A proline set among tyrosines, valines and many acidic residues marked the site that an antibody Fv occupied on the target, a TerB-C domain-containing protein from Gammaproteobacteria. All structures and binding outcomes described here were predicted by computation, and none came from an experiment.

The target sequence was: MKNYPSLRNLLISIFSVDVGLEESDEIAALDSVLNDPVQRADIEDELRQLFQDSSISWSDLLENDEYVVYPADDEVDAKEYVVESLWNRVFPNEKVP

The starting Fv sequence was: VH: QVQLVQSGAEVKKPGASVKVSCKASGYTFTHYVIHWVRQAPGQGLEWMGYIKTRKGNTKYAQNFQDRVTMTRDTSISTAYMELSRLRSDDTAVYYCARTQGPLSHQEAARYWGQGTTVTVSS VL: DIVMSQSPSSLSASVGDRVTITCKSSQSIGKSESKYNYLAWYQQKPGKSPKLLIYWASNRASGVPDRFSGSGSGTDFTLTISSLQPEDFATYYCQQFYSGLTFGQGTKLEIK

In silico complex, binder last:
């Protein structure tokens, strides 16, 4: 996650089970962050990089020693969570790469 | 306000089937998992299985695998549990429960229905 | 199946007491090297549905008073009520959600 500091911050501060938000509150919190042009640009750049990164584990991104966002069944399930919860919300008019 | 409202009490004879409904409101039904849990009189809680409401895929507890069917109707935000070949020891209160967080069955059950009493007697 | 064992089966205490209830799993219910454990605690009053108190071993559910706390890891978990109130009379259940789902047998808490 050192290459994805803005995404890491979103996962910890909004999506983590330690925060425990209902989905509608997650969406509202994400929208608040995305209203800042600098943060939006950083998140967009990191998401595009993440989806081109063949070295990552989607499951480890969402569940690790530091935080838990979503305990996925497998890599496909984990990636689908990121698509639904982040990609589609940040890039609503773009296909997943 | 998240609510789970279950169908009313049922009295059944051994060998019959029962279908309990659980109508959800106050959230996006397809974005959370529904668990079914029962409690026999004077006994603890027993997990029966879950349904992922988006795709309708299920997992059943081993003890119920051959007798239980869990379904949902997303057009009316309702989950169903059907238990067949009823026996007297199936007499219990049956609960539906929604997960704390979205999408995963590996979560605690945050919101519970009021329970449906099923009595199986000859 | 992961078996969850609660202790004690029943307990009597006075208002204001500190109460602890333990739960042991037959195997670890956390991933290796993770501080996160797949454990929940529920309160159930007679004739009522269970109410979630604690999830992920130590996270208090929304609306749960801060006198309720959860701790533990691996196989050994504890629910603590720091100052017992009259409304805390209930049966308490632990539950693992790591592999399958199983509940402890319950602990009935009676107020003296």
């Amino acid at each position: 996650m050192k290459n994805y500091p803005s995404l890491r911050n979103l996962l910890i501060s909004i999506f983590s089970v330690d925060v425990g938000l209902e989905e509608s509150d997650e969406i509202a919190a994400l929208d608040s962050v995305l209203n800042d042009p600098v943060q939006r640009a950083d998140i967009e750049d990191e998401l595009r990089q993440l989806f081109q990164d063949s070295s990552i584990s989607w499951s480890d991104l969402l569940e690790n020693d530091e935080y838990v966002v979503y305990p996925a069944d497998d890599e496909v399930d984990a990636k689908e969570y990121v698509v639904e919860s982040l990609w589609n919300r940040v890039f609503p008019n773009e296909k997943v790469p | 306000q998240v609510q789970l409202v279950q169908s009313g009490a049922e009295v059944k004879k051994p060998g019959a089937s029962v279908k309990v409904s659980c109508k959800a409101s106050g959230y996006t039904f397809t974005h959370y998992v529904i668990h079914w849990v029962r409690q026999a009189p004077g006994q603890g809680l027993e997990w029966m299985g879950y349904i992922k409401t988006r795709k309708g895929n299920t997992k059943y507890a081993q003890n119920f695998q051959d007798r239980v069917t869990m379904t949902r109707d997303t057009s009316i935000s309702t989950a169903y549990m059907e238990l067949s070949r009823l026996r007297s020891d199936d007499t219990a209160v049956y609960y539906c429960a929604r997960t704390q967080g979205p999408l995963s069955h590996q979560e605690a059950a945050r919101y519970w229905g009021q329970g449906t009493t099923v009595t199986v007697s000859s | 199946d992961i078996v969850m064992s609660q202790s004690p089966s029943s307990l009597s205490a006075s208002v204001g007491d500190r109460v602890t209830i333990t739960c042991k799993s037959s195997q670890s219910i956390g991933k290796s090297e993770s501080k996160y454990n797949y454990l929940a605690w529920y309160q159930q009053k007679p004739g009522k549905s269970p109410k979630l108190l604690i999830y992920w071993a130590s996270n208090r559910a929304s609306g749960v008073p801060d006198r309720f706390s959860g701790s533990g890891s691996g196989t050994d978990f504890t629910l603590t009520i720091s100052s017992l109130q009259p409304e805390d009379f209930a049966t308490y259940y632990c539950q693992q959600f790591y592999s399958g789902l199983t509940f402890g047998q319950g602990t009935k808490l009676e107020i003296k």

Residues were numbered sequentially along each chain, not by an antibody scheme, and binder residues are labelled VH or VL. In the starting model, target Pro71 lay against CDR-H3, CDR-L1 and CDR-L2. Elsewhere, VH met target Glu22, Glu23 and the acidic residues from Asp73 to Glu84, while VL covered target Val17, Asp18 and the loop from Glu63 to Val68. Each variant was compared with the parent sequence, meaning the best design up to that point.

Replacing VH Tyr32 with Phe in CDR-H1 was predicted to impair binding. The tyrosine had hydrogen bonded to target Glu22 and to the backbone of Glu23, whereas phenylalanine, which lacks the hydroxyl, only rested against Glu23. A salt bridge appeared between VL Lys35 and target Asp18, but it apparently did not make up for the lost hydrogen bonds. The tyrosine was retained.

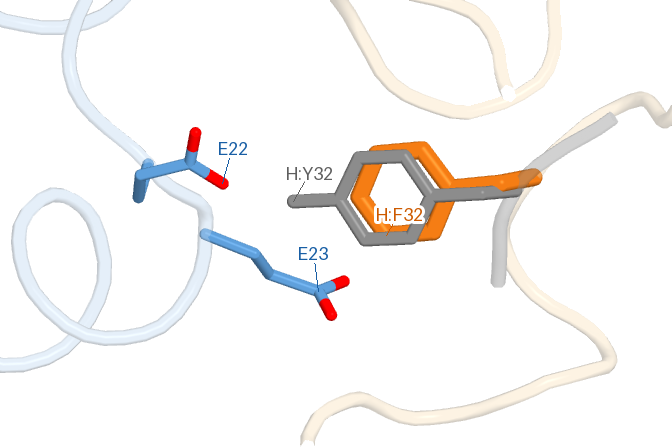
VH Tyr32 to Phe is shown beside target Glu22 and Glu23, with the old side chain in gray, the new one in orange and target residues in blue. Only one of the repeated predictions is pictured each time, with dashes for its possible hydrogen bonds; some don't hold up in repeat predictions, and the text doesn't count them.

VH Lys52 to Arg, in CDR-H2, was predicted to be advantageous. Both side chains formed a salt bridge with target Asp73. Elsewhere, VH Gln100 gained a hydrogen bond to the backbone of target Gly20, and VH Ser104 lost its packing against target Pro71. The broad guanidinium group of arginine can engage carboxylates in more ways than the amine of lysine, which may have suited this acidic patch. The variant became the parent sequence.

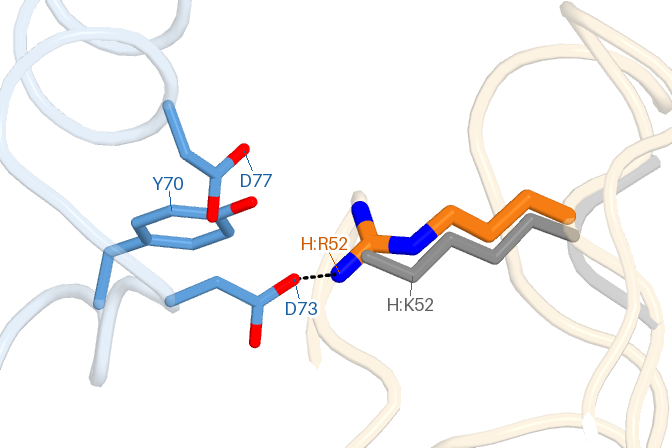
VH Lys52 to Arg is shown with target Tyr70, Asp73 and Asp77.

Together, VL Ser34 to Arg in CDR-L1 and VL Leu101 to Ser in CDR-L3 were expected to help binding. The old serine had only grazed target Asn64 and Asp65, and the new arginine held no lasting contact in this model. VL position 101 had none before or after. Extra positive charge near an acidic loop was a plausible benefit, but the contacts did not explain the gain, and neither replacement was tested alone. Both were carried forward.

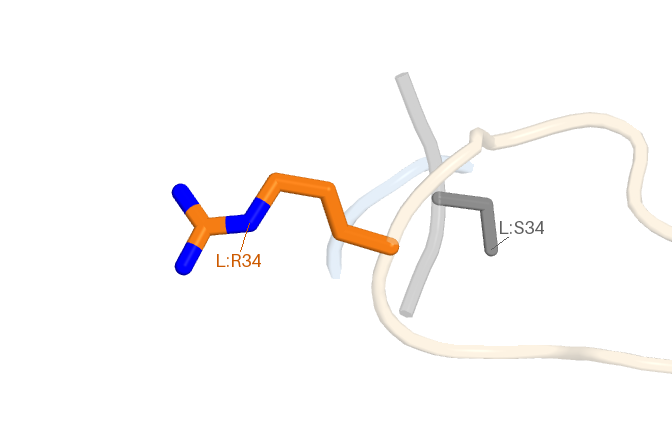
VL Ser34 to Arg is shown with the old binder laid onto the new pose and no target residue near enough to draw.

In CDR-H2, VH Arg54 to Ser was predicted to be tolerated, with binding about equal to that of the parent sequence. The arginine had formed a salt bridge with target Glu84, and the much shorter serine made no persistent contact. That bridge therefore seemed to contribute little, as can happen when the cost of stripping water from charged groups offsets their attraction. The replacement offered no gain and was not adopted.

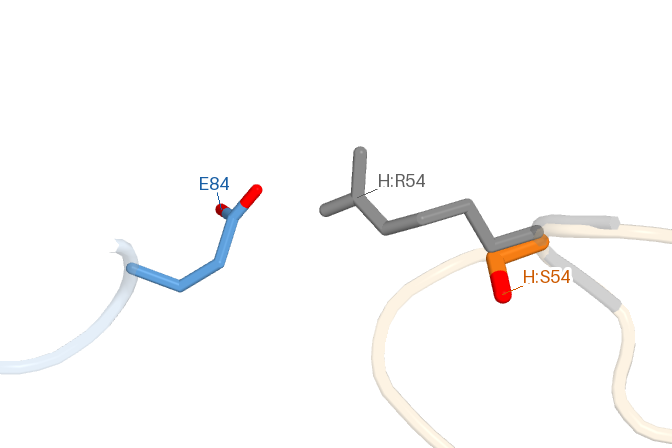
VH Arg54 to Ser is shown with target Glu84.

VL Asn59 to Lys, in CDR-L2, was predicted to be severely damaging. The asparagine had hydrogen bonded to target Asp18 and to the backbone of Val17, while lysine bonded only to the backbone of Asp18. VL Tyr55 also lost its bond to the target Val17 backbone, and VL Trp56 came away from target Pro71, although VH Arg54 gained a salt bridge with target Glu80. The short amide probably fitted a local arrangement that a long cation could not reproduce, even beside an acidic residue. The parent sequence was unchanged.

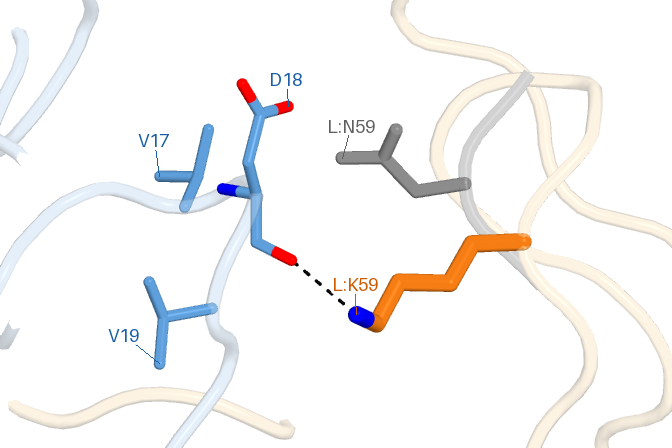
VL Asn59 to Lys is shown with target Val17, Asp18 and Val19.

Changing VH Ser104 to Phe in CDR-H3 was expected to hurt binding greatly. Serine had packed against target Tyr70 alone, and the phenyl ring reached target Val17, Val69, Tyr70 and Pro71. At the same time, VH Gln106 lost its contact with Pro71. Touching more of the target thus brought no benefit, perhaps because the ring crowded a space suited to a small residue. Serine was kept.

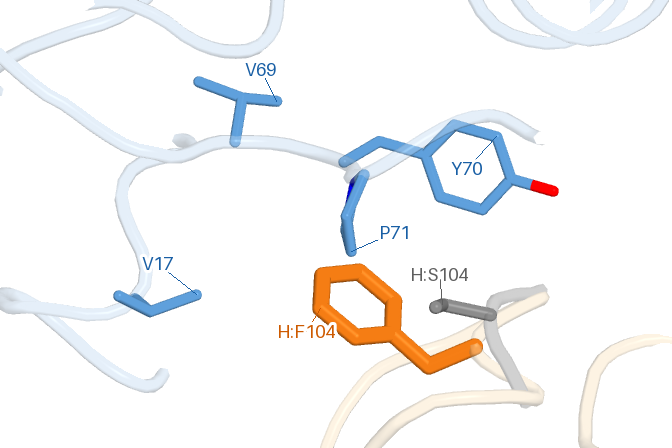
VH Ser104 to Phe is shown among target Val17, Val69, Tyr70 and Pro71.

At the neighbouring CDR-H3 position, VH His105 to Asn was predicted to impair binding sharply. In the parent sequence, the histidine hydrogen bonded to target Asp73, but asparagine made only marginal contact with that residue. Although asparagine can also donate hydrogen bonds, it probably lacked the reach or orientation of the imidazole ring. The variant was set aside.

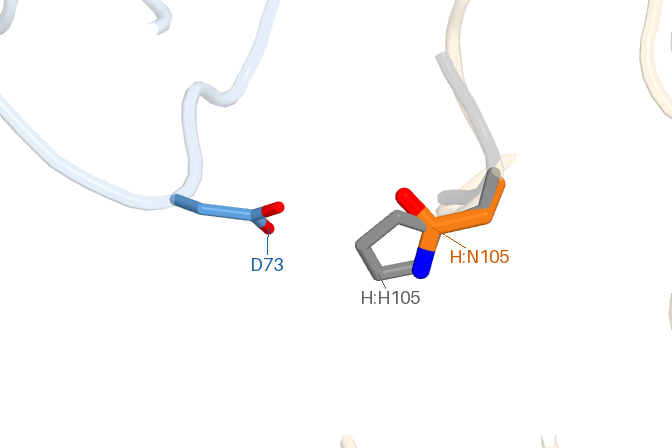
VH His105 to Asn is shown with target Asp73.

The CDR-L2 replacement VL Trp56 to Met was predicted to be highly damaging. The indole had spanned target Val17, Val68 and Pro71, a nonpolar patch assembled from separate stretches of the chain. Methionine retained only the contact with Val17, and VL Asn59 lost its hydrogen bond to target Asp18. Hydrophobicity alone appeared insufficient, since a slender, flexible side chain could not cover the same surface as a broad, rigid ring. Tryptophan remained in place.

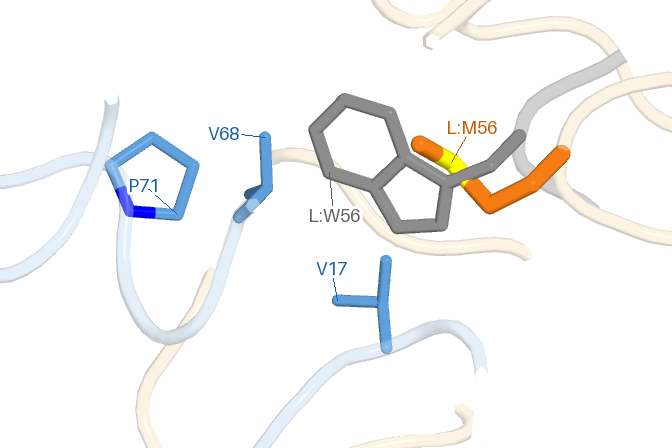
VL Trp56 to Met is shown with target Val17, Val68 and Pro71.

VH Arg98 to Asn, at the base of CDR-H3, was expected to hurt binding severely. The arginine had formed a salt bridge with target Glu22. The variant could not be placed reliably on the target, so its contacts could not be described. Loss of the charge pair was a likely cause, although an altered loop conformation was also possible. The arginine was retained.

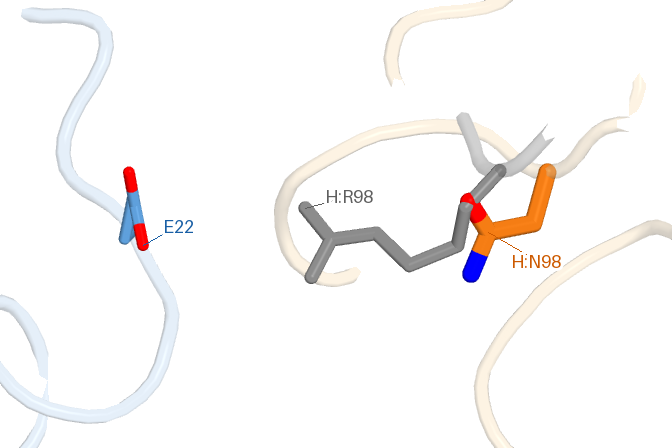
VH Arg98 to Asn is shown with target Glu22.

A variant combining VH His31 to Arg in CDR-H1 with VH Ser104 to Val in CDR-H3 was predicted to impair binding greatly. The histidine had packed against target Glu23 and hydrogen bonded to it. Arginine kept the packing and formed salt bridges with target Glu23 and Glu84, but it also approached the like charge of target Arg89. Valine preserved the contact with target Tyr70 and added Pro71. Charge repulsion could have been responsible, as could nonpolar bulk at VH position 104, which would agree with the phenylalanine result. The effects were not separated, and neither replacement was kept.

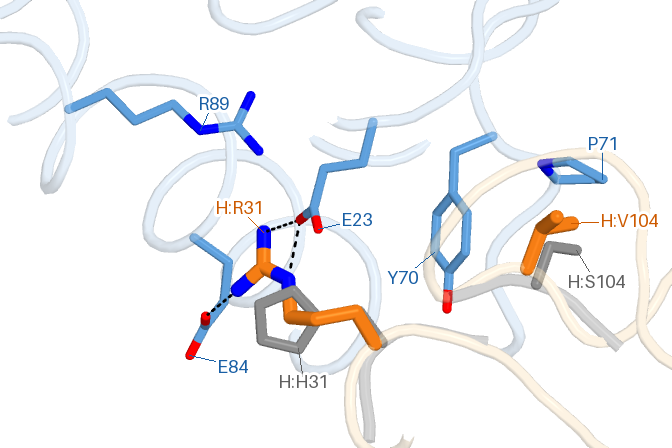
VH His31 to Arg and VH Ser104 to Val are shown with target Glu23, Tyr70, Pro71, Glu84 and Arg89.

Pairing VH Arg54 to Lys in CDR-H2 with VH Gln106 to Glu in CDR-H3 was predicted to be damaging. Lysine maintained the salt bridge with target Glu84. Glutamate lost the packing that glutamine had made against target Pro71 and brought a negative charge close to target Asp73. Because VH position 54 had already tolerated serine, the glutamate was the likelier cause, though it was not tested alone. The parent sequence stood.

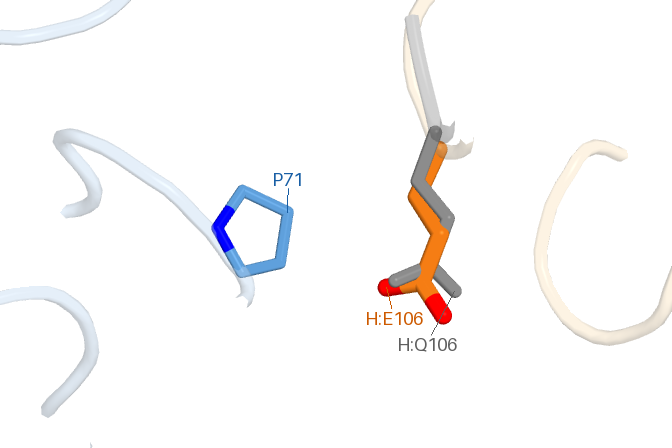
VH Gln106 to Glu is shown with target Pro71.

VL Glu33 to Gly, in CDR-L1, was predicted to improve binding. The glutamate had made no stable contact with the target, and glycine only brushed target Asp65, so direct contacts did not account for the result. Removing a carboxylate may have eased repulsion from the acidic target loop, or the flexibility of glycine may have let CDR-L1 settle more favorably. This variant became the parent sequence.

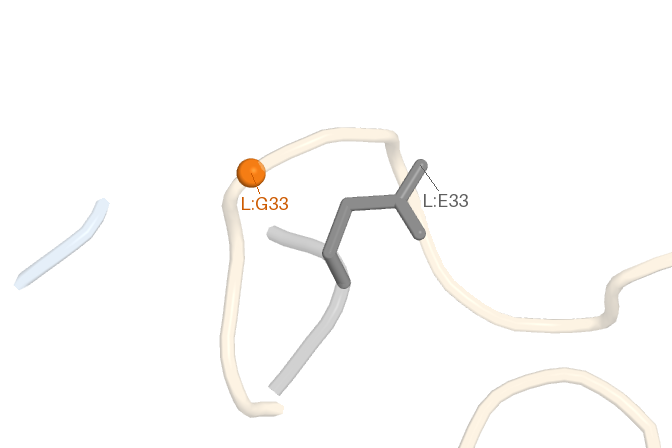
VL Glu33 to Gly is shown with the old binder superimposed on the new pose and no target residue close enough to include.

Introduced together, VH Tyr32 to Trp in CDR-H1 and VH Arg52 to Asn in CDR-H2 were expected to hurt binding badly. Tryptophan still packed against target Glu23 but lost the tyrosine's hydrogen bonds to Glu22 and the Glu23 backbone. In this parent sequence, VH Arg52 formed salt bridges with target Asp73 and Asp77 and hydrogen bonded to Tyr70, and asparagine kept none of these contacts. Nearby, VH Gln100 and VH Pro102 disengaged from target Gly20 and Glu23, respectively. New contacts joined VH Lys55 to target Asp77, the VH Leu103 backbone to target Tyr70, and VH Ser104 to target Pro71, but they evidently did not compensate. Either replacement could have contributed, and both were dropped.

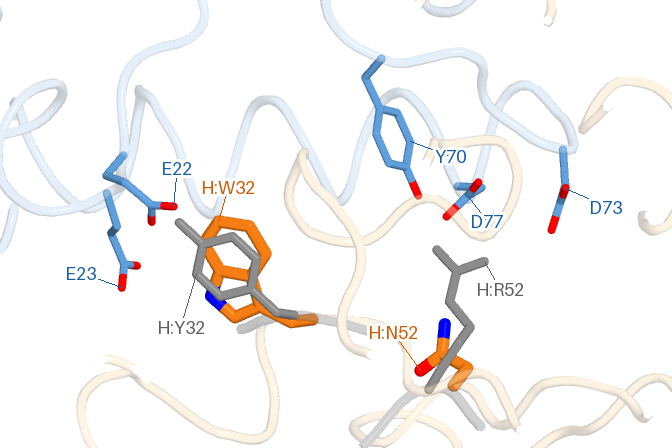
VH Tyr32 to Trp and VH Arg52 to Asn are shown with target Glu22, Glu23, Tyr70, Asp73 and Asp77.

The single replacement VH Tyr32 to Leu was predicted to be severely damaging. Leucine reproduced neither the hydrogen bonds to target Glu22 and Glu23 nor the packing against Glu23, which VH Tyr27 now touched. Taken with the phenylalanine and tryptophan variants, this suggested that the position used both parts of tyrosine, the ring for packing and the hydroxyl for polar contacts. Tyrosine was again retained.

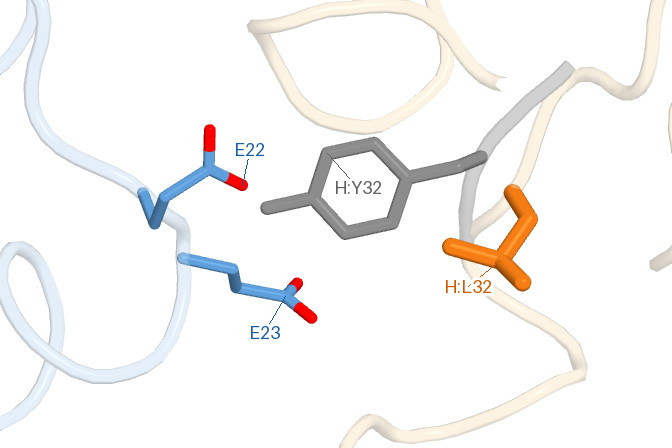
VH Tyr32 to Leu is shown with target Glu22 and Glu23.

In CDR-L1, VL Tyr38 to Arg was predicted to be roughly neutral for binding. The tyrosine had hydrogen bonded to target Glu63 and leaned on Pro71. Arginine formed a salt bridge with Glu63 but gave up the proline contact, and these changes may have cancelled out. The parent sequence kept its tyrosine.

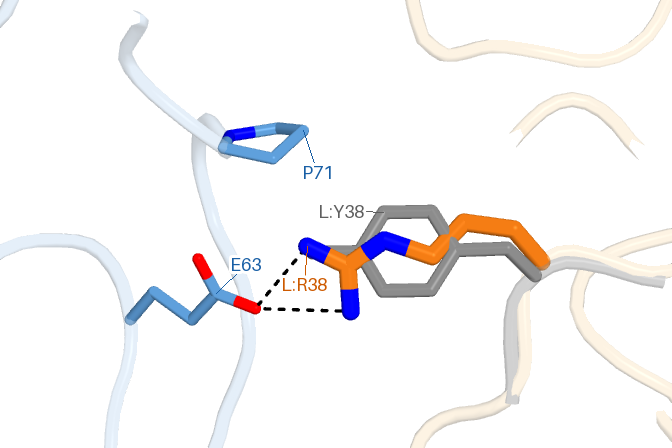
VL Tyr38 to Arg is shown with target Glu63 and Pro71.

The framework replacement VL Tyr55 to Asn, combined with VL Asn59 to Arg in CDR-L2, was predicted to impair binding greatly. Both original residues had hydrogen bonded to the backbone of target Val17, and neither new one did. The new asparagine held no consistent contact, while the arginine exchanged a hydrogen bond with target Asp18 for a salt bridge. As with lysine at VL position 59, positive charge seemed a poor substitute for bonds to the Val17 backbone, although the loss could not be assigned to either replacement alone. The variant was not adopted.

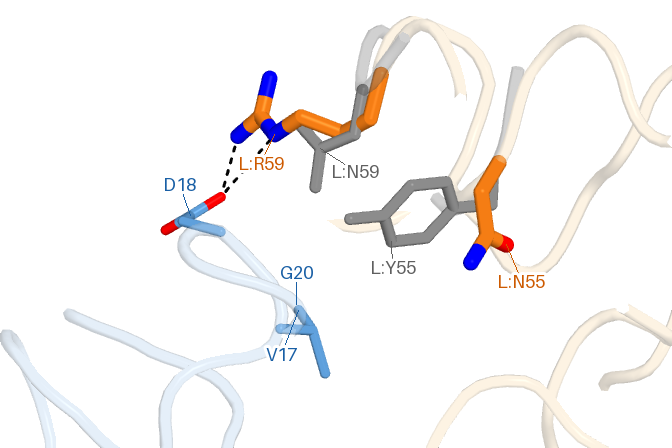
VL Asn59 to Arg and VL Tyr55 to Asn are shown with target Val17, Asp18 and Gly20.

The best design overall carried VH Lys52 to Arg, VL Glu33 to Gly, VL Ser34 to Arg and VL Leu101 to Ser. It was predicted to bind far better than the starting Fv, and its interface was modelled with confidence. VL Arg34, which had no lasting contact when first introduced, now formed salt bridges with target Asp60 and Asp65, hydrogen bonded to the Glu63 backbone, and packed against Asn64 and Asp65. The neighbouring glycine may have allowed it to reach this loop.

The final sequence was: VH: QVQLVQSGAEVKKPGASVKVSCKASGYTFTHYVIHWVRQAPGQGLEWMGYIRTRKGNTKYAQNFQDRVTMTRDTSISTAYMELSRLRSDDTAVYYCARTQGPLSHQEAARYWGQGTTVTVSS VL: DIVMSQSPSSLSASVGDRVTITCKSSQSIGKSGRKYNYLAWYQQKPGKSPKLLIYWASNRASGVPDRFSGSGSGTDFTLTISSLQPEDFATYYCQQFYSGSTFGQGTKLEIK

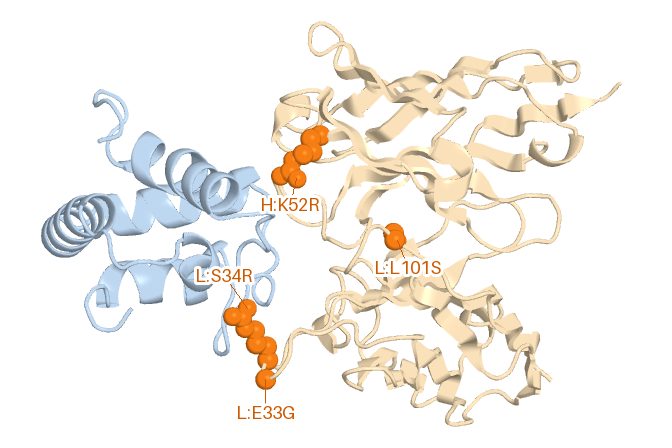
The whole final complex is shown with the target in pale blue, the binder in pale orange and the side chains that differ from the start as orange spheres.

Overall, the predictions favored a binder that met this acidic surface with well-placed cations and hydrogen bond donors. On VH, these were Arg98 and Tyr32 at target Glu22 and Glu23, and Arg52 and His105 around target Asp73. On VL, they favored the broad ring of Trp56 over target Val17, Val68 and Pro71, the short amide of Asn59 alongside Tyr55 at the target Val17 backbone, and a less acidic CDR-L1. VH Leu103 and VL Tyr36 also packed against the target but were never varied, while VH position 54 accepted serine and VL position 38 accepted arginine. The predictions argued against nonpolar bulk in place of VH Ser104, against shortening side chains that just reached their partners at VH positions 98 and 105, and, less certainly, against a carboxylate at VH position 106. They also disfavored adding positive charge near target Arg89 or at the expense of backbone hydrogen bonds, although the Arg89 evidence came only from a combined variant.